Editing a minibinder against a VRR-NUC domain-containing protein

Our starting design was a helical minibinder of 63 residues, modelled with its second and third helices lying against a largely helical face of the target, a VRR-NUC domain-containing protein.

The target sequence: MTPLAPRCTHKKSNTAGQGSESQEQQALFAWWALAGPKLCPDRPAPVMYAIPNGGRRDAITGARLKAEGVLAGVPDIFLAVPAHGYAGLYIELKRRNGGRVSPAQKLVMQRLRSHGYACTVCHGCEAAINAIQSYLLWGEVFDGD

The starting binder: SPRLERLLRMVDAGNSDAAVAELIQAADRELAAAGSPEERREIIRQAVRELSELFRRYVEVQQ

Here is the predicted structure of the unmutated complex.
């Protein structure tokens, strides 16, 4: 039996070791494909997407990324669904057991919030799932950091 | 929790949309009676935990 796992990799990681940020993000997007339509019944085709950051591709230099418009500190994920007075939700996804918010990340999130976006830091896919549900349904933004 | 167990049975029976709607409605009723921002946050935390369980069960049923 190979069920689709709605829970993030936390349980898998406990049985197979620590999960990576990539595994957490993959699990989150697998969940979103299922849950998005159910959470947004009155807003068809709700959109969430990953924001590629430099650092993940060692073939690309920092100067080229900056020239192409990559901004250091931008959160990993944007939920492009306005809700409860917010213009959308940015999510910084960290490993379940670690990961720190850098000064650049704090600065960018502060600026995004000042322009009407919600921002949250989530350690692991389950925290991100909870944050997305809370945001969409009730406009409550929990700071997971 | 008796509420969560009933909702999970609804999911098992193929009524996942109704179960999700019912959980949200119950949370909305509790929020209408909340007396503080902290009580509001605790109601929401509990509701999102239960909702995550419903989605997990829904995926299991699709097997």
């Amino acid at each position: 039996m190979t069920p689709l796992a709605p829970r993030c990799t936390h349980k898998k990681s406990n049985t197979a070791g620590q999960g990576s940020e990539s595994q957490e993000q993959q699990a989150l997007f697998a969940w979103w494909a299922l849950a998005g339509p159910k959470l947004c019944p009155d807003r068809p085709a709700p959109v969430m997407y990953a924001i590629p950051n430099g650092g993940r591709r060692d073939a690309i230099t920092g100067a080229r990324l900056k020239a192409e418009g990559v901004l250091a500190g931008v959160p990993d994920i944007f939920l492009a669904v306005p809700a409860h007075g917010y213009a959308g939700l940015y999510i910084e996804l960290k490993r379940r057991n670690g990961g720190r918010v850098s000064p650049a990340q704090k600065l960018v999130m502060q600026r995004l919030r000042s322009h009407g976006y919600a921002c949250t830091v989530c350690h692991g896919c389950e925290a991100a799932i909870n944050a997305i549900q809370s945001y969409l349904l009730w406009g409550e933004v929990f700071d997971g950091d | 929790s008796p509420r969560l167990e009933r909702l999970l049975r609804m999911v098992d029976a193929g009524n996942s949309d109704a179960a999700v709607a019912e959980l949200i409605q119950a949370a909305d009723r509790e929020l209408a009676a909340a007396g503080s921002p902290e009580e509001r946050r605790e109601i929401i935390r509990q509701a999102v935990r239960e909702l995550s369980e419903l989605f997990r069960r829904y995926v299991e049923v699709q097997q």

Along the binder's second helix, S16 and D17 made polar contacts with the target's K38, and I24 met the target's L137. Binder residues A27, L31, I44, A47 and V48 gathered around the target's W138, to which D28 made a hydrogen bond. The binder's third helix ran from R40 and R41, beside the target's E140 and F142, past the target's N130 and Q133, to F55 and Y58, which lay against the target helix carrying L34, A35, K38 and L39.

Every structure here was computed, and every effect on binding was a model's judgment of the interface, with nothing measured. Each variant carried one edit to the binder and was compared with the parent sequence, meaning the best design up to that point.

Variant 1. V48M was computed to be unfavorable. In the middle of the binder's third helix, valine had touched the target's N130, Q133, S134 and W138, with a backbone hydrogen bond to Q133. Methionine lost both W138 and that bond. Further along, the binder's R41, I44 and R45 gave up contacts with the target's E140, S134 and F142, respectively. The longer side chain probably disturbed how the whole helix sat, and the parent sequence stayed.

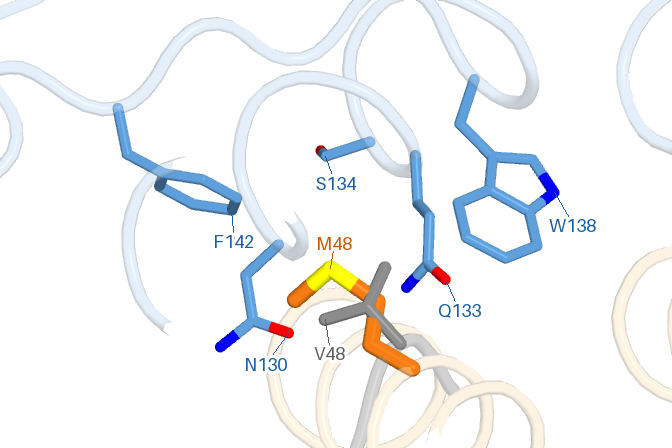
V48M near target residues N130, Q133, S134 and W138, with the old side chain in gray, the new one in orange and the target's residues in blue. In every panel, a dashed line is a polar contact in that particular model; the discussion ignores those that don't recur across predictions.

Variant 2. With A47M, predicted affinity was far lower. This third-helix alanine had rested against the target's W138, and with methionine the model could not place the binder reliably. That left no new contacts to inspect, but a likely reading is that the space beside the tryptophan held a methyl group and little more.

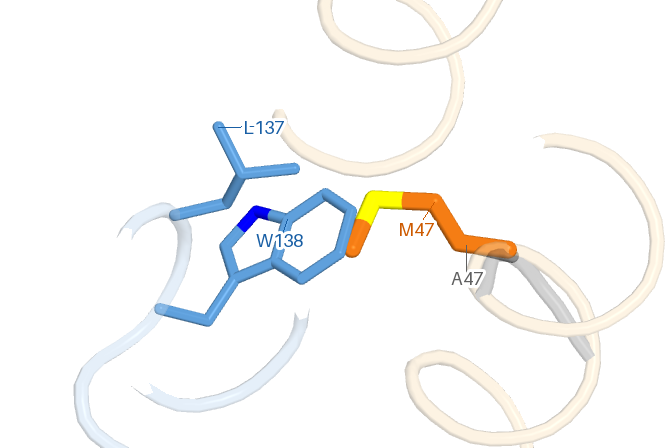
A47M beside target residues L137 and W138, with the variant laid onto the parent's pose.

Variant 3. L51F scored below the parent sequence. Leucine, also on the third helix, had leaned on the target's Q133. Phenylalanine kept that contact and reached the target's L39, but the hydrogen bonds from binder V48 to Q133 and from binder S52 to N130 disappeared. The binder's F55 also shifted, gaining the target's L34 and losing K38. The ring seemed to find room at its neighbors' expense.

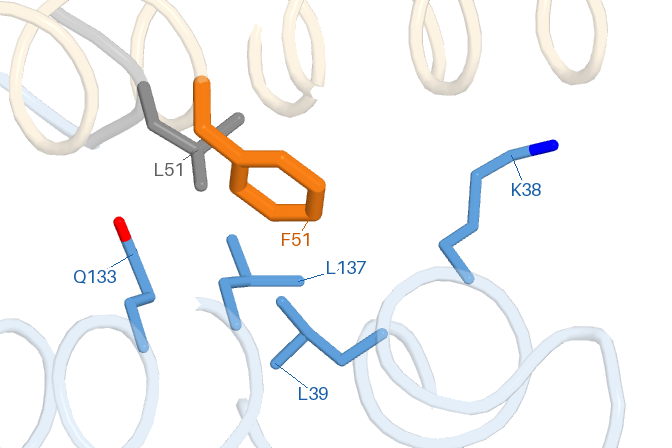
L51F with target residues K38, L39, Q133 and L137.

Variant 4. V59A made the modelled interaction stronger. Near the end of the third helix, valine had only grazed the target's A5 and L34, whereas alanine settled against A5, close to the target's N-terminus. A smaller side chain may have allowed a closer approach, and alanine also suits a helix better than valine does. The edit was carried forward into a new parent sequence.

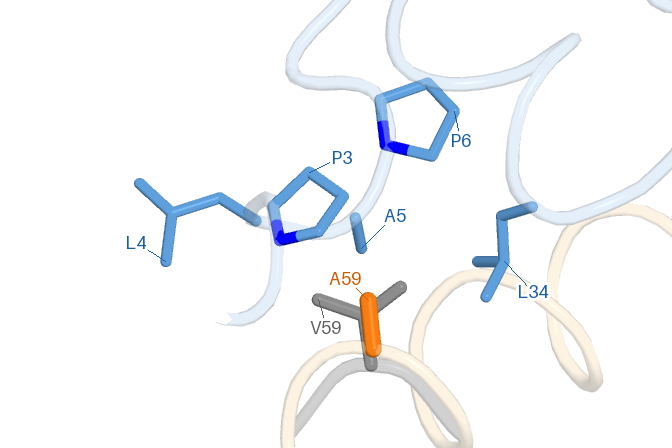
V59A with target residues P3, L4, A5, P6 and L34.

Variant 5. L51F, now in a binder carrying V59A, was much less likely to bind, by the model. This time the ring left the target's Q133, leucine's partner, and turned toward L137 and W138. The binder's R41 gained a salt bridge with the target's E140, which did not make up the difference. Plausibly, the ring intruded on an already well-filled area around the tryptophan.

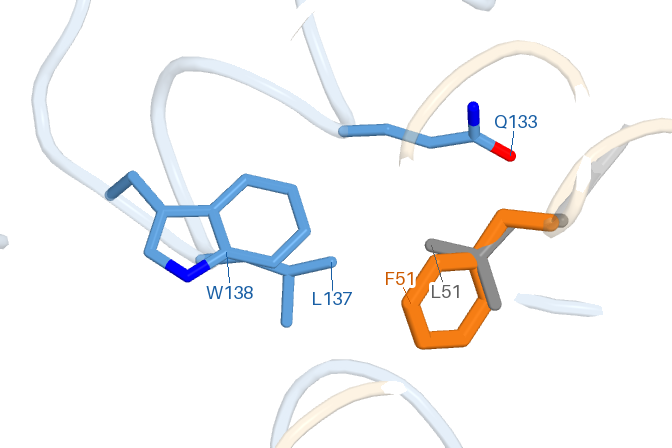
L51F with target residues Q133, L137 and W138.

Variant 6. For V20I, predicted affinity was higher. On the binder's second helix, valine had scarcely reached the target's K38, while isoleucine, one carbon larger, made a proper contact. Lysine has a long hydrocarbon stem beneath its charged tip, and the extra carbon probably helped to cover it. V20I joined V59A in the parent sequence.

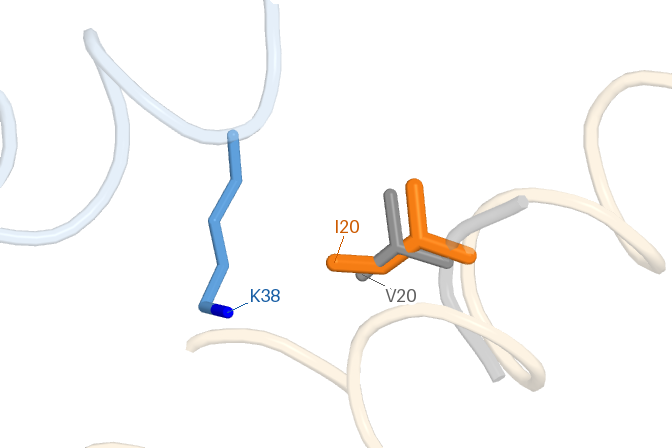
V20I beside the target's K38.

Variant 7. Y58R was computed to be strongly unfavorable. Late in the third helix, tyrosine had lain across the target's L34 and K38, and with arginine the model found no trustworthy arrangement of the complex. The edit removed a broad aromatic surface and would have put a positive charge near the lysine. Either could have been responsible.

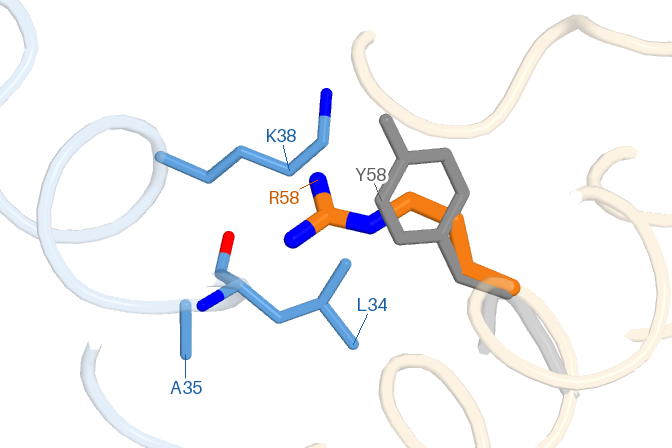
Y58R near target residues L34, A35 and K38, with the variant laid onto the parent's pose.

Variant 8. The modelled interaction got much weaker with S52A. This third-helix serine had made hydrogen bonds to the target's N130 and Q133, whereas alanine, lacking the hydroxyl, only brushed Q133. The binder's R41, I44 and R45 also lost contacts with the target's E140, S134 and F142. Those hydrogen bonds appeared to hold the helix in position well beyond the serine itself.

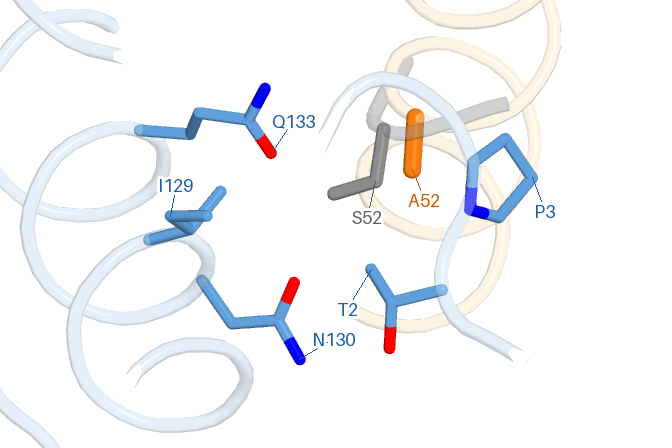
S52A with target residues I129, N130 and Q133.

Variant 9. E60D left predicted affinity essentially unchanged. Glutamate, near the binder's C-terminus, had no consistent partner on the target, and the shorter aspartate formed a salt bridge with the target's R7. Charge pairs at an exposed edge compete with water and often contribute little, which may have been the case here. The edit was not kept.

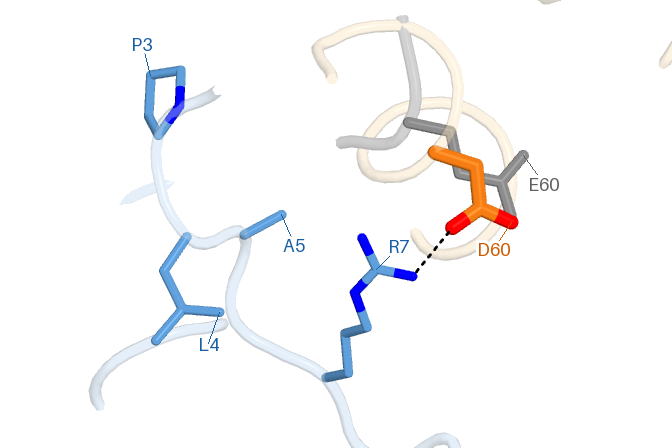
E60D with target residues P3, L4, A5 and R7.

Variant 10. F55L was less likely to bind, by the model. The phenylalanine on the third helix had spanned the target's A35, K38 and L39, but leucine reached only K38. The binder's D17 picked up a contact with that lysine, while its V48 lost touch with the target's W138. Leucine was still hydrophobic, but apparently too small to cover the patch.

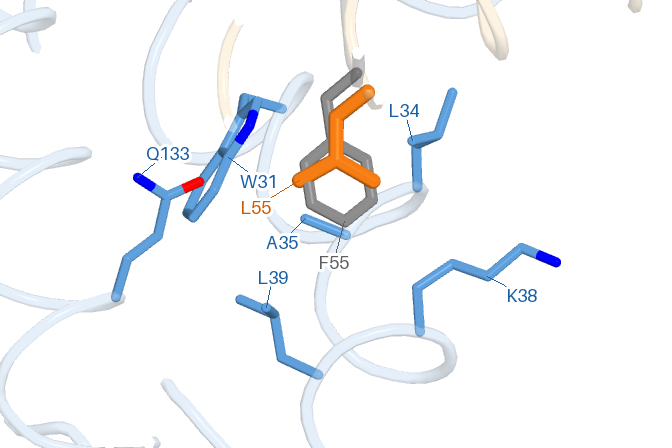
F55L with target residues L34, A35, K38 and L39.

Variant 11. L51M scored level with the parent sequence. Methionine lay against the target's Q133 just as leucine had. The two are nonpolar and similar in volume, and a flexible chain could presumably adapt where the rigid phenylalanine ring had not. With no predicted gain, leucine stayed.

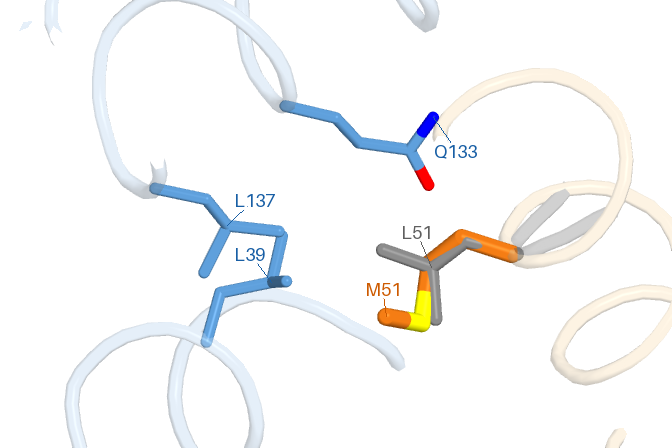
L51M with target residues L39, Q133 and L137.

Variant 12. L51T lowered the predicted affinity. Threonine replaced leucine's nonpolar contact with a hydrogen bond to the target's Q133, and the binder's R41 gained a salt bridge with the target's E140. However, the backbone hydrogen bond from binder V48 to Q133 was lost. A small polar residue probably filled the site less well, so that the new bonds brought no net benefit.

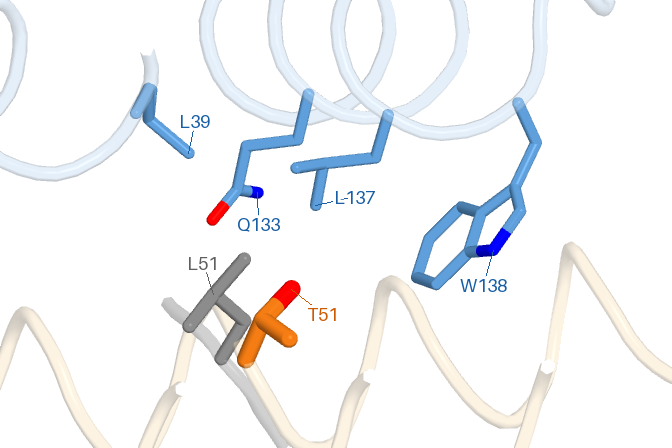
L51T with target residues L39, Q133, L137 and W138.

Variant 13. A47M, tried on the parent sequence carrying V20I and V59A, scored far below it. Alanine had still been sitting against the target's W138, and methionine again left the model unsure where the binder belonged. Seeing this on two backgrounds strengthened the inference that the position had little room to spare.

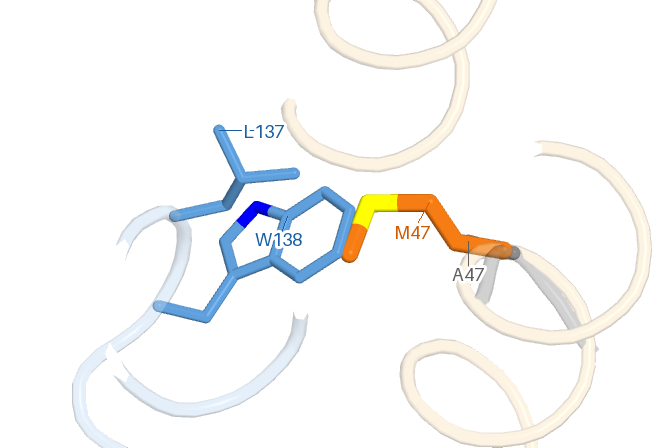
A47M near target residues L137 and W138, with the variant superposed on the parent's pose.

Variant 14. V48M on that same parent sequence was computed to be very unfavorable. As before, methionine kept the target's N130, Q133 and S134 but lacked valine's contact with W138 and its backbone hydrogen bond to Q133. Here the binder's I44 also left the target's S134, and S52 lost its hydrogen bonds to N130 and Q133. Both attempts suggested that the compact shape of valine let the residues around it reach their partners.

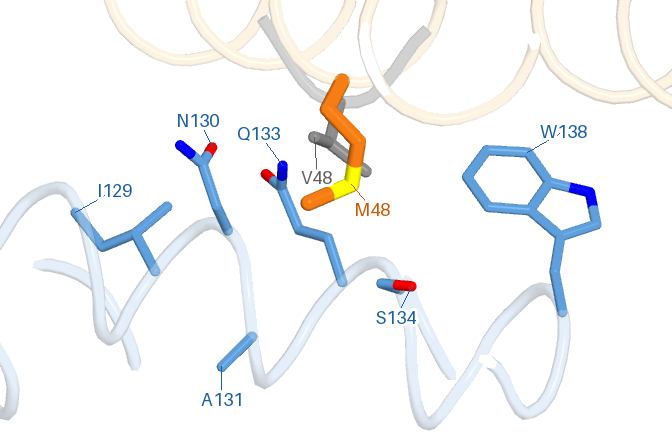
V48M with target residues N130, Q133, S134 and W138.

Variant 15. With I44W, the binder was far less likely to bind, by the model. Early in the third helix, isoleucine had nestled among the target's S134, W138, E140 and F142. Tryptophan yielded no dependable model of the complex, most likely because its double ring was too bulky for so enclosed a site.

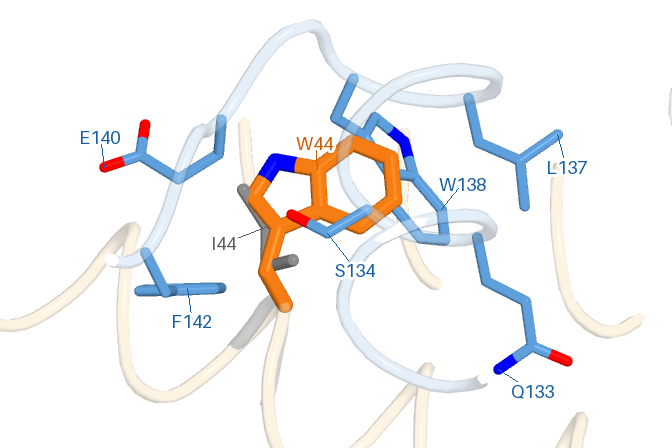
I44W among target residues S134, W138, E140 and F142, with the variant laid onto the parent's pose.

Variant 16. F55Y made the modelled interaction much weaker. Tyrosine touched the same target residues as phenylalanine, A35, K38 and L39, so the contacts did not explain the drop. One possibility is that the added hydroxyl sat poorly in a mostly nonpolar patch, where it would shed water without gaining a hydrogen bond.

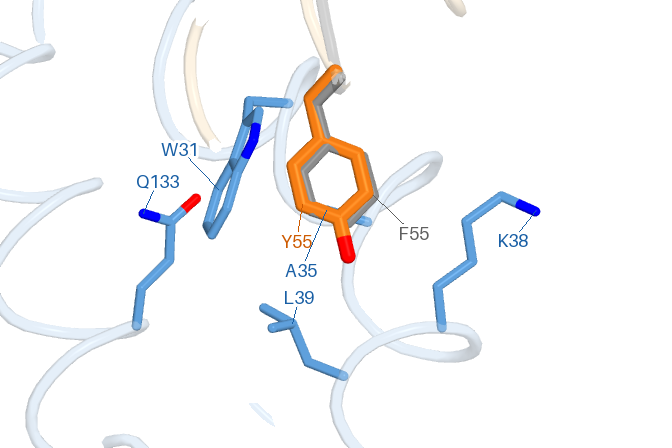
F55Y with target residues W31, A35, K38 and L39.

Variant 17. L51F, in a binder carrying both V20I and V59A, gave a far lower predicted affinity. As in variant 5, the ring exchanged leucine's contact with the target's Q133 for contacts with L137 and W138. Phenylalanine had now fallen short on every background tried, whichever way it pointed, which suggested that the site did not suit a large, rigid side chain.

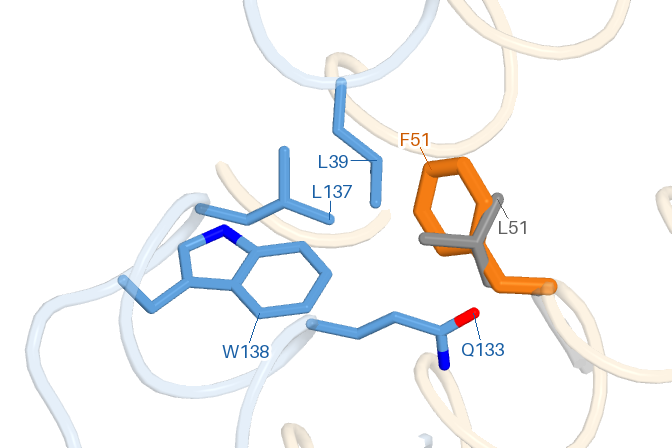
L51F with target residues L39, Q133, L137 and W138.

Variant 18. E60H was computed to be about neutral. Neither glutamate nor histidine kept a regular contact with the target. Together with E60D, this suggested that position 60 lay outside the working interface, and the parent sequence stayed as it was.

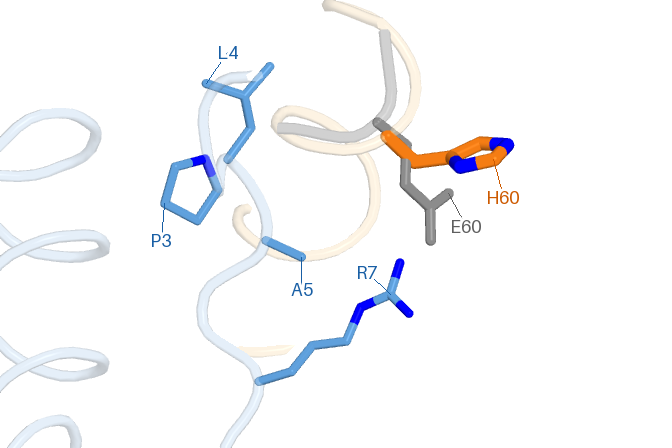
E60H with target residues P3, L4, A5 and R7.

The best design overall was variant 6, which combined V59A and V20I and was predicted to bind far better than the start. Its interface was modelled with confidence and included I20 against the target's K38. The contact between A59 and the target's A5 was not among its established contacts, so the reason for that edit's benefit remained tentative.

The final binder: SPRLERLLRMVDAGNSDAAIAELIQAADRELAAAGSPEERREIIRQAVRELSELFRRYAEVQQ

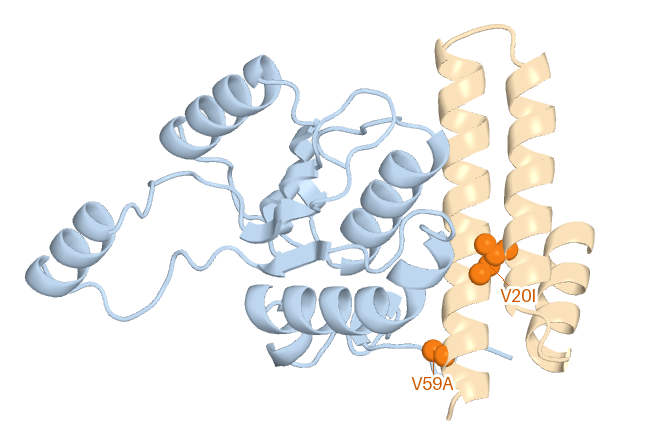
The whole final complex, with the target in pale blue, the binder in pale orange and the side chains that differ from the start as orange spheres.

So what did this target want from a binder? Around the target's W138, the predictions favored compact nonpolar side chains on the third helix: isoleucine at 44, alanine at 47 and valine at 48. At the target's N130 and Q133, they favored the hydrogen-bonding serine at binder position 52, beside a medium-sized nonpolar residue, leucine or methionine, at 51. On the target helix carrying K38, they favored phenylalanine at binder position 55, tyrosine at 58 and isoleucine at 20, with a small alanine at 59 near the edge. The binder's D17, D28 and R40 supplied polar contacts to the target's K38, W138 and E140, but were never varied.

The predictions argued against extra bulk at binder positions 44, 47 and 48, an aromatic ring or a small polar residue at 51, and removal of the hydroxyl at 52. They also disfavored shrinking the side chain or adding a hydroxyl at 55, and replacing the ring at 58 with a positive charge. Position 60 made little difference, even with a new salt bridge. Above all, the predictions favored small adjustments at the rim that left the close fit of the third helix undisturbed.